The starting design was an antibody Fv set against the bacterial large ribosomal subunit protein uL30. Its heavy-chain loops lay across a helix and the neighbouring strands of the target, and residues from both chains gathered around the target's C-terminus. Every structure and effect here came from comparing computed models, and none was measured.

Target sequence: MPGKKAAHTKKTPVKAYNRTAHDGKKSGGTVKIKWVVSFISCTDDMRQTIRGLGLRRMHQVVERQDTPAVRGMIHKVRHLVEVVE

Starting design: VH: QVQLVQSGAEVKKPGASVKVSCKASGYDFLIGRINWVRQAPGQGLEWMGDIIMVNGRTQYDKKFQGRVTMTRDTSISTAYMELSRLRSDDTAVYYCARQWWDLSSQYHGAVWGQGTTVTVSS VL: DIQMTQSPSFLSASVGDRVTITCRASQGISGDLAWYQQKPEKAPKRLIYAASNLQSGVPSRFSGSGSGTEFTLTISSLQPEDFATYYCQQRYSVPYTFGQGTKLEIK

Modelled complex:
């Protein structure tokens, strides 16, 4: 069933976070990812994953939505990146 | 259960060196880095440096530049901190520490070793 | 180097009190600040990371806030087990410096 987010895919309400949050954080959160180790000795799949995360240069930090897809990418390259606190 | 277990207490004379070990368990040792922090008696915490496990690259506080060396042995999941040319004000408890992101729970984790007391006395 | 200054250095309070500890950075650190609790002869324990995020397993009476240069740790209802020394640490730039600590006594 391509392209459908069925009605069973329902989002938890995030009204408390969207109202007046001091730092602008949203429910479900984001994750900050830093590229800390070169991918020179890595497979092409890992290199594509680094680029797919939006990491273009060593030591760059990107902020992504914390989704299962992003978590899967982080896991694949977990020796090359750090999740910044 | 992520654990960091450190080597035992050391007594050293001024001018000597000390090498503290930190054995990790409960996770893939190559993921992330280990930090070293010390605390002199009755004093606050002092960050010394860290090391990335997969490639051994280090960052040091310049206060320790030339005297500290951080290494690891990936075959035994152990990090090391060596401090040379010891002096009495190096008397402290030395800690290793790790932070990580827990994929399954989405929480950031943190764990510290139990500490290693190093006493430098003439 | 970024200097971290905690206020107060020493605090005495009663069980049930609301306690606030302040940490000031000598320059902006965004929100890259952690709070630690240390009991005598024990390793530190992280309470808060990234200024406001509660570490897993830490009681909800602990909270953190702030950004830029001014940060607070709040204990909403002090418990007997909360007597300890509290430290802030910036993790914005190397060296990742700590504040000098706040010793909290429970009356």

Binder residues are marked heavy or light, and unmarked residues belong to the target. Numbering runs sequentially along each chain and follows no antibody scheme.

Along the helix, heavy D28 hydrogen-bonded to H79, heavy I31 rested against R78 and H79, heavy L103 met R71 and H75, and heavy Q106 lay along R71 and hydrogen-bonded to it. Heavy W101 sat among V31, R71, I74 and V83. Heavy V54 touched the loop residue V37, and heavy R33 formed a salt bridge with E82 on a strand. The terminal E85 was surrounded by heavy Q99, heavy H108 and light Y49, and paired its charge with light R46. Each mutant was made from the incumbent, the best design up to that point, and compared with it.

Taken together, heavy V54→D and light S52→R appeared to disfavor predicted binding strongly. Heavy V54, in CDR-H2, had made a nonpolar contact with V37, while light S52, in CDR-L2, had no consistent partner. The mutant could not be placed reliably on the target. A carboxylate beside a valine would plausibly be costly, but the two substitutions were not separated. The starting design remained the incumbent.

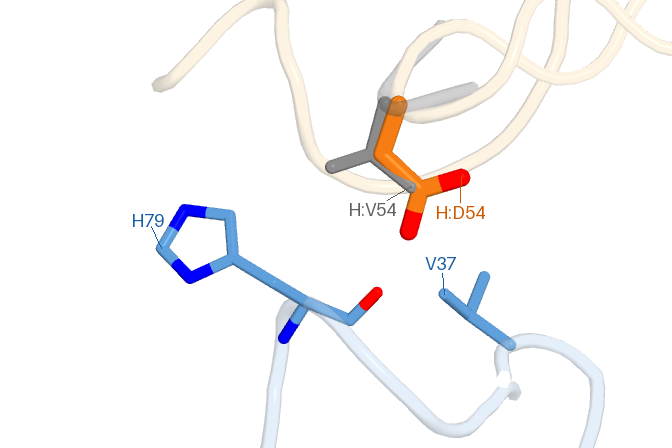
Heavy V54→D is laid onto the earlier pose near V37 and H79, with the old side chain gray, the new one orange and target residues blue. Throughout, dashed lines are the polar contacts of just the one model drawn; the description keeps to bonds found in a majority of the models.

As for light D32→Y with light S56→H, the binder ended up binding better in the model. Light D32, in CDR-L1, had only grazed E85, whereas the tyrosine lay against both V84 and E85 in a shifted pose. Light position 56, in CDR-L2, made no lasting contact before or after. Exchanging an acid near the acidic terminus for a broad ring could have relieved repulsion and added packing, although neither substitution was tested alone. Both were carried forward in the new incumbent.

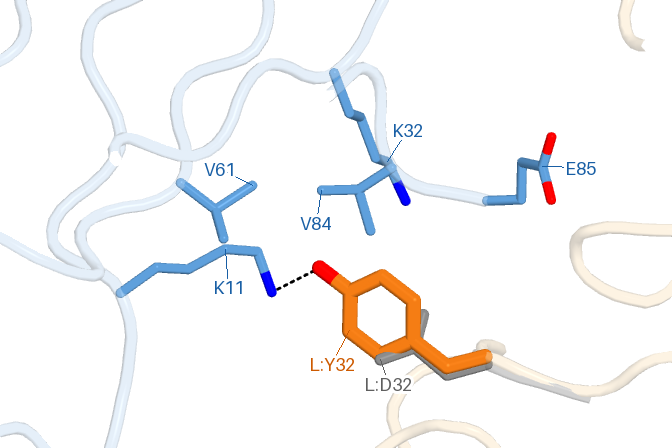
Light D32→Y is shown with target K11, K32, V61, V84 and E85, the old binder laid onto the new pose.

If light V94→I was introduced, binding was predicted to stay about the same. The pose moved, but neither valine nor isoleucine at this CDR-L3 position held a steady contact with the target, so the extra carbon presumably had little to act on. The incumbent was kept.

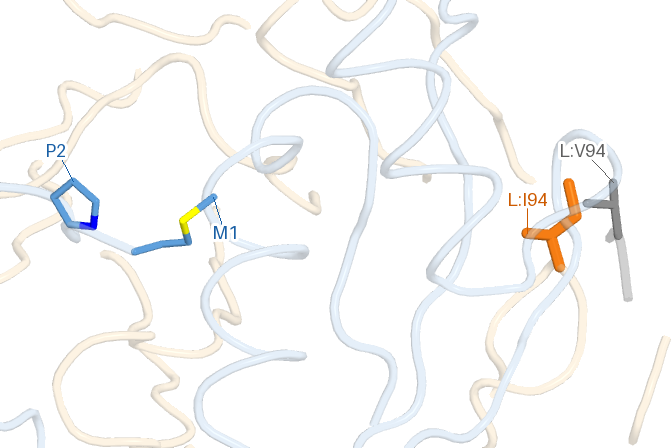
Light V94→I is shown with target M1 and P2.

Taken as a pair, heavy I31→H and light S93→D appeared to disfavor binding in the model. Heavy I31, in CDR-H1, had spanned R78 and H79. The histidine stayed against R78 and hydrogen-bonded to it but gave up H79, and in the altered pose heavy L103 reached I74. Light position 93, in CDR-L3, had no regular partner in either form. The new hydrogen bond may have been a poor exchange for nonpolar coverage of both helix residues, though the added light-chain charge could also have mattered. Neither substitution was retained.

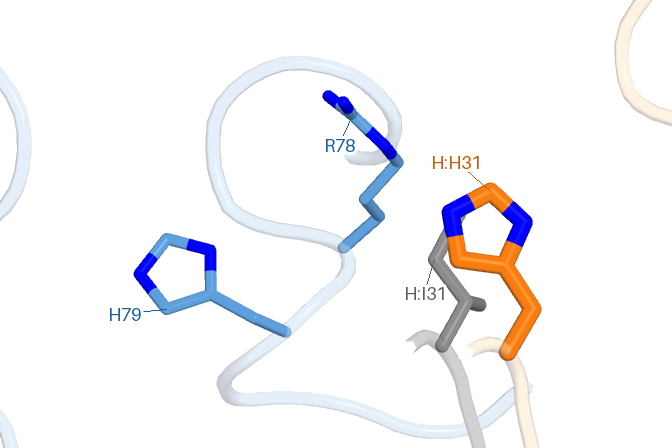
Heavy I31→H is shown beside target R78 and H79.

As for heavy W101→Y with heavy H108→S, both in CDR-H3, the binder ended up with worse predicted binding. In the incumbent, the tryptophan had covered R71, I74 and V83, while the tyrosine met V83 and E85. The serine preserved the histidine's hydrogen bond to E85 but lost its packing there. Heavy L103 also slid from H75 to I74 as the binder shifted. Both side chains had become smaller, so reduced coverage was a reasonable explanation, but this mutant could not apportion the loss. The incumbent stood.

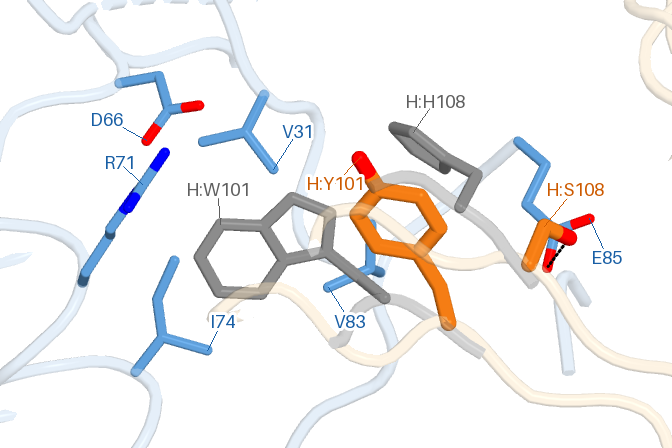
Heavy W101→Y and heavy H108→S are shown with target V31, D66, R71, I74, V83 and E85.

If heavy Q99→V was introduced, binding was expected to weaken. This CDR-H3 glutamine had only brushed E85 in the incumbent. Valine made fuller contact, and the rearranged pose brought light R91 against E85 in a salt bridge. However, heavy H108 lost its hydrogen bond to E85, light Y32 came off that residue, and heavy Q106 no longer lay along R71. The gains apparently did not repay those losses, and a branched nonpolar side chain may have been ill suited to such a charged spot. The glutamine stayed.

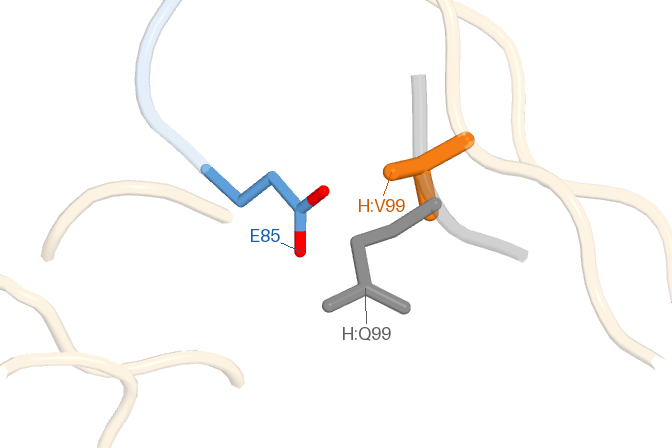
Heavy Q99→V is shown next to target E85.

Taken together, heavy W101→Y and heavy L103→F appeared to favor predicted binding. In the shifted pose, heavy Y101 kept the tryptophan's contact with V83, gave up R71 and I74, and hydrogen-bonded to D66 in a target loop. Heavy F103 only skimmed R71, where leucine had rested on R71 and H75. The bond to D66 may have helped, but with less packing overall the contacts did not fully explain the gain. The same tyrosine had fared worse alongside heavy H108→S, so the credit went to the combination, which became the incumbent.

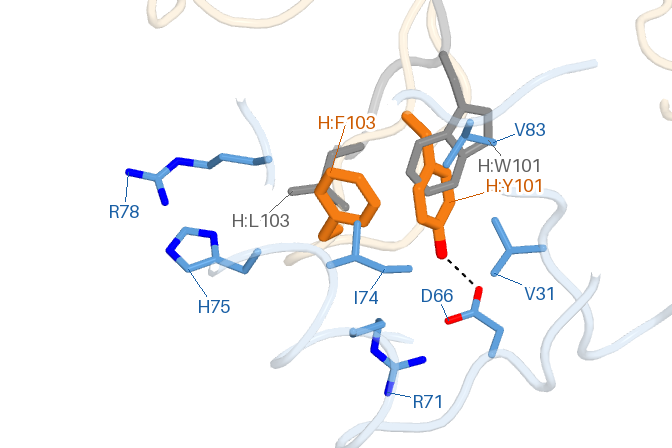
Heavy W101→Y and heavy L103→F are shown among target V31, D66, R71, I74, H75, R78 and V83.

As for heavy I52→T with light Y49→K, the binder ended up binding far worse in the model. Heavy I52, in CDR-H2, had been at the fringe of V36 and V37, and the framework residue light Y49 had lain against E85. No dependable pose emerged for the mutant. Lysine might seem a natural partner for glutamate, but it removed a flat packing surface, while threonine reduced the nonpolar bulk near the valines. Either could have been responsible, and both were dropped.

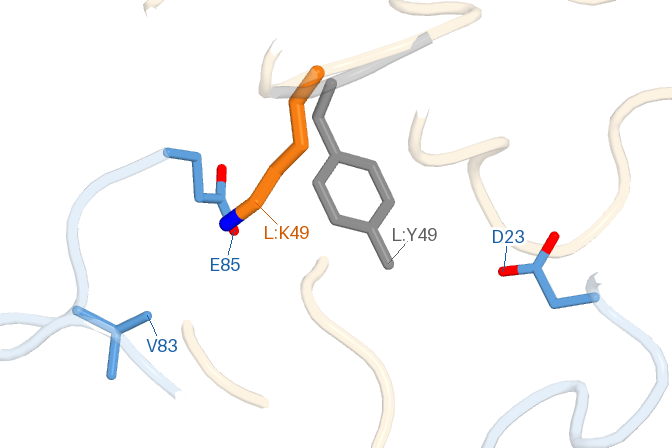
Light Y49→K is laid onto the earlier pose, with target D23, V83 and E85.

If heavy H108→S was introduced alone, binding was predicted to weaken sharply. Serine again hydrogen-bonded to E85 without replacing the packing of the histidine ring. With the accompanying shift, heavy Q106 gained a hydrogen bond to D66 and light Y32 lost contact with target K32. This suggested that a hydrogen bond was not enough at heavy position 108, and that the serine could have contributed to the earlier loss when paired with heavy W101→Y. The histidine was kept.

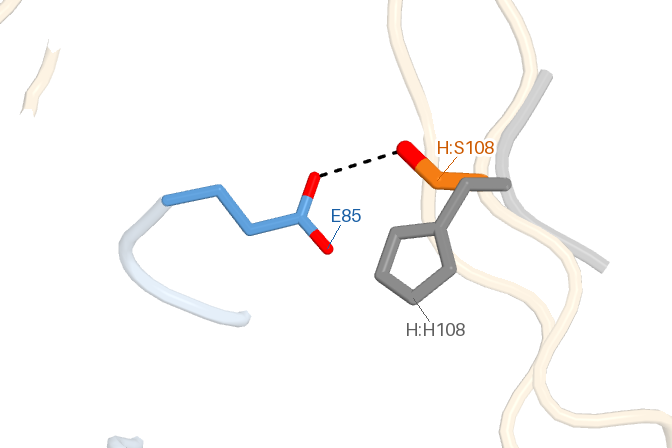
Heavy H108→S is shown with target E85, the old binder laid onto the new pose.

Taken jointly, heavy I31→Y and light Y49→R appeared to disfavor modelled binding strongly. Like histidine before it, tyrosine at heavy position 31 held R78 but not H79. The arginine at light position 49 made only glancing contact with V84 and E85. In the displaced pose, heavy D28 lost its hydrogen bond to H79, and heavy H108 lost both its bond and its packing with E85. The helix and the terminus thus both seemed less well held, perhaps because neither replacement matched the original shape. The incumbent was unchanged.

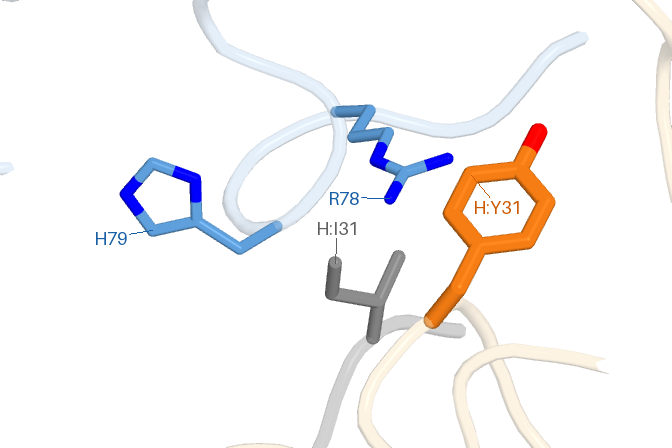
Heavy I31→Y is shown beside target R78 and H79.

As for heavy R33→W, the binder ended up with far worse predicted binding. This CDR-H1 arginine had formed the salt bridge with E82, and the mutant had no trustworthy placement on the target. Tryptophan is bulky and uncharged, so the missing ion pair was a likely cause, possibly compounded by crowding. The arginine was retained.

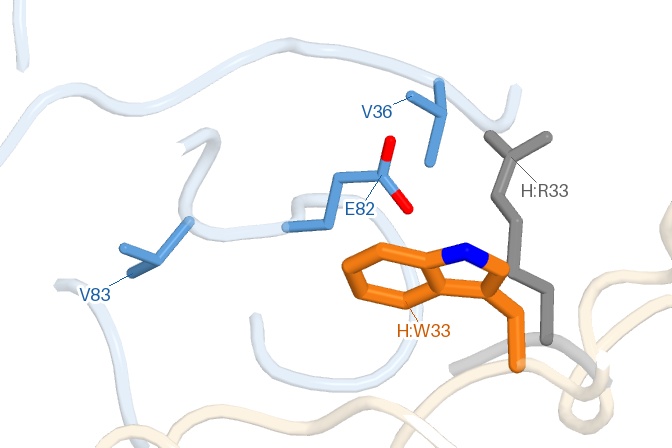
Heavy R33→W is laid onto the earlier pose, with target V36, E82 and V83.

If heavy H108→F was introduced, binding was expected to remain about the same. Phenylalanine could not supply the histidine's hydrogen bond to E85, but it spread over V83, V84 and E85. The pose adjusted so that heavy F103 reached R78, while heavy Y101 lost its bond to D66 and light Y32 left K32 and E85. Set beside the serine result, this implied that ring packing mattered more here than hydrogen bonding. With no clear gain, the incumbent stayed.

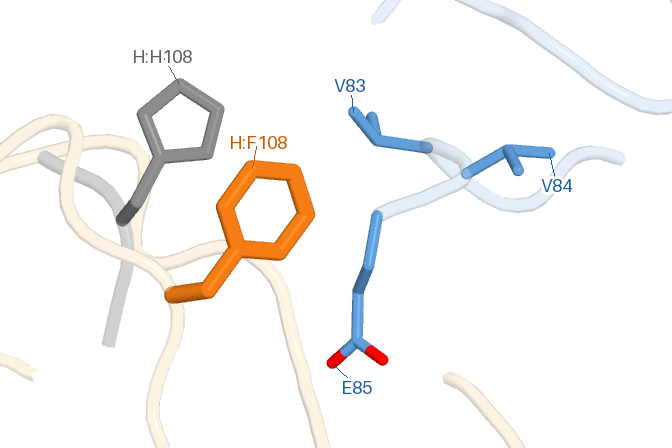
Heavy H108→F is shown with target V83, V84 and E85.

Taken together, heavy I31→N and heavy F103→M appeared to disfavor predicted binding by a wide margin. The isoleucine had covered R78 and H79, and the phenylalanine had been in marginal contact with R71. The mutant's pose was too uncertain to read. A small polar amide probably could not reproduce the isoleucine's packing, although losing the aromatic ring may also have counted. Neither substitution went forward.

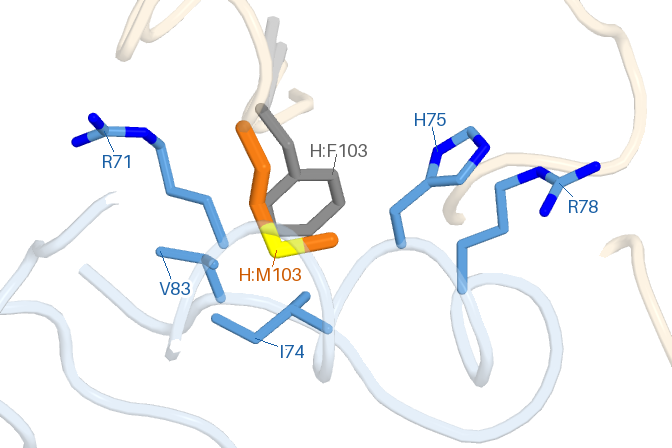
Heavy F103→M is laid onto the earlier pose, with target R71, I74, H75, R78 and V83.

As for heavy L30→M with heavy R33→L, the binder ended up binding far worse in the model. Within CDR-H1, heavy L30 had scarcely reached H79, whereas heavy R33 had paired with E82. No convincing pose was obtained. Loss of the salt bridge fitted both this result and the tryptophan one, though a contribution from the methionine could not be excluded. The incumbent held.

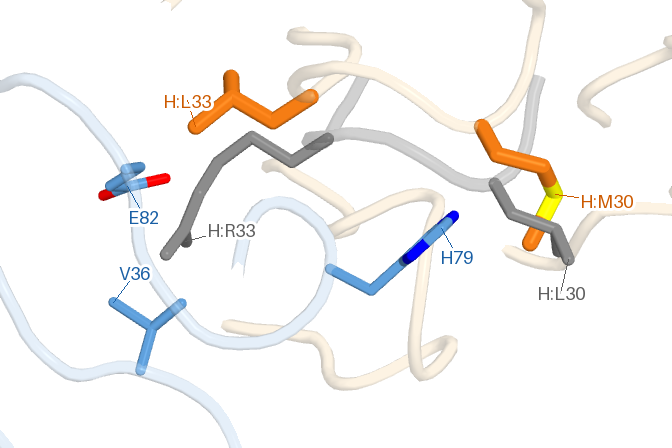
Heavy R33→L and heavy L30→M are laid onto the earlier pose, with target V36, H79 and E82.

If heavy F103→N and light L33→V were introduced, binding was predicted to weaken greatly. The asparagine settled against H75, where phenylalanine had only grazed R71, and light position 33, in CDR-L1, stayed at the edge of E85. The pose shifted, bringing heavy Y107 onto R71, light R91 onto E85 and light S30 into a backbone hydrogen bond with K32. Meanwhile heavy Y101 and heavy H108 lost their bonds to D66 and E85, respectively, and heavy Q106 lost its packing on R71. Either substitution might have acted by changing how the loops were supported, but the contacts gave no simple explanation. Both were discarded.

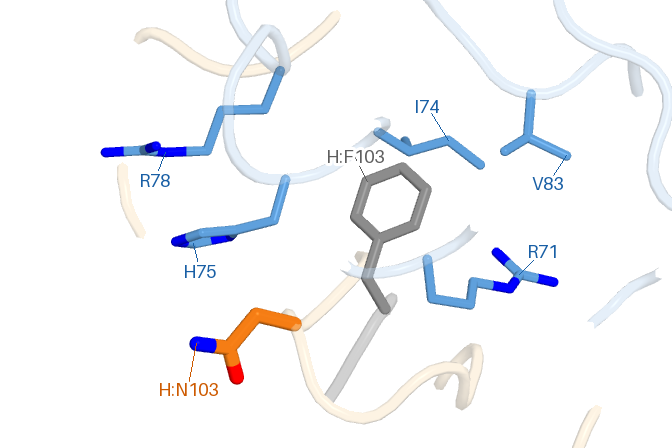
Heavy F103→N is shown with target R71, I74, H75, R78 and V83.

Taken as a pair, heavy R33→V and light N53→R appeared to disfavor computed binding strongly. Light N53, in CDR-L2, had no stable contact to lose, whereas valine at heavy position 33 removed the charged partner of E82. The mutant could not be positioned with any certainty. Aromatic and aliphatic replacements of this arginine had now all accompanied large losses, which pointed to its charge and reach. The incumbent was again kept.

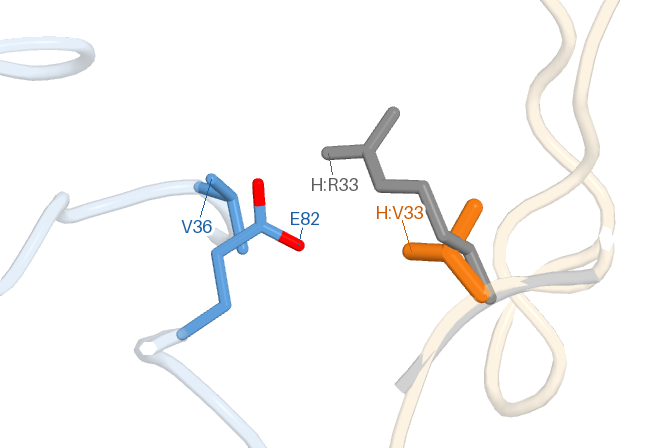
Heavy R33→V is laid onto the earlier pose, with target V36 and E82.

As for heavy Q106→G, the binder ended up with better predicted binding. The CDR-H3 glutamine had lain along R71 and hydrogen-bonded to it, while glycine only brushed D66 and R71. As the pose shifted, however, heavy Y101 came against R71 and heavy F103 against R78. Removing the side chain may have given the loop the room or flexibility to seat its aromatic rings on the helix, outweighing the lost bond. This mutant became the incumbent.

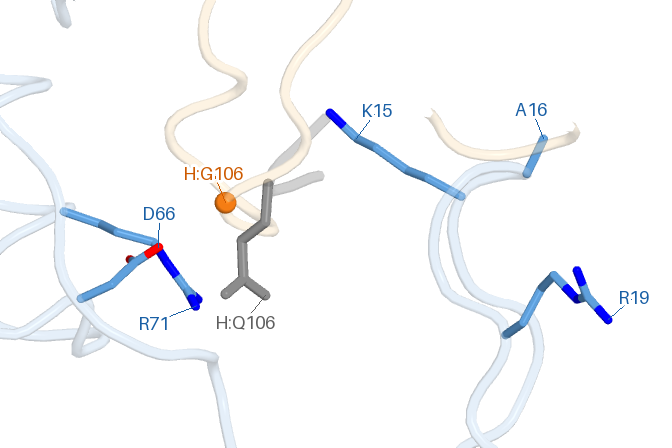
Heavy Q106→G is shown with target K15, A16, R19, D66 and R71.

That incumbent was the best design of the series, carrying heavy W101→Y, heavy L103→F, heavy Q106→G, light D32→Y and light S56→H. Its predicted binding was far better than that of the starting design, and its interface was modelled with confidence.

Final design: VH: QVQLVQSGAEVKKPGASVKVSCKASGYDFLIGRINWVRQAPGQGLEWMGDIIMVNGRTQYDKKFQGRVTMTRDTSISTAYMELSRLRSDDTAVYYCARQWYDFSSGYHGAVWGQGTTVTVSS VL: DIQMTQSPSFLSASVGDRVTITCRASQGISGYLAWYQQKPEKAPKRLIYAASNLQHGVPSRFSGSGSGTEFTLTISSLQPEDFATYYCQQRYSVPYTFGQGTKLEIK

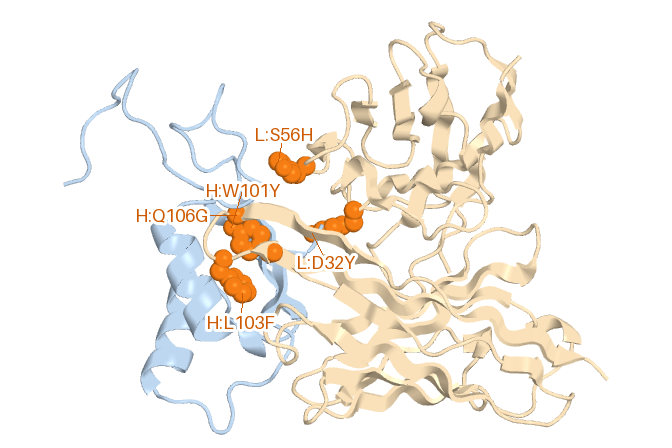
The whole final complex is shown with the target pale blue, the binder pale orange and the side chains that differ from the start as orange spheres.

Overall, the predictions favored a binder that held the helix, E82 and the C-terminus at once. The clearest preference was for arginine at heavy position 33, opposite E82. Around E85 they favored rings combined with polar partners. Light Y32 covered K32, V84 and E85, while light Y49 and heavy H108 lay against E85. Heavy Q99, heavy H108 and the backbone of light A50 hydrogen-bonded to that glutamate, and light R46 supplied the countercharge. Heavy position 108 did about equally well with histidine or phenylalanine.

On the helix, the preferred arrangement had nonpolar heavy I31 across R78 and H79, with heavy D28 bonded to H79. Heavy Y101 sat among V31, R71 and V83 and bonded to D66, heavy F103 covered I74, H75 and R78, and glycine at heavy position 106 seemed to let both rings settle. Heavy V54 provided a small nonpolar partner for V37.

The predictions argued most directly against removing the charge at heavy position 33, shrinking heavy position 108 to serine, and placing valine at heavy position 99. Less certainly, because the evidence came from paired substitutions, they disfavored polar or aromatic replacements of heavy I31, an acid at heavy position 54, loss of the ring at heavy F103, and a flexible cation in place of light Y49.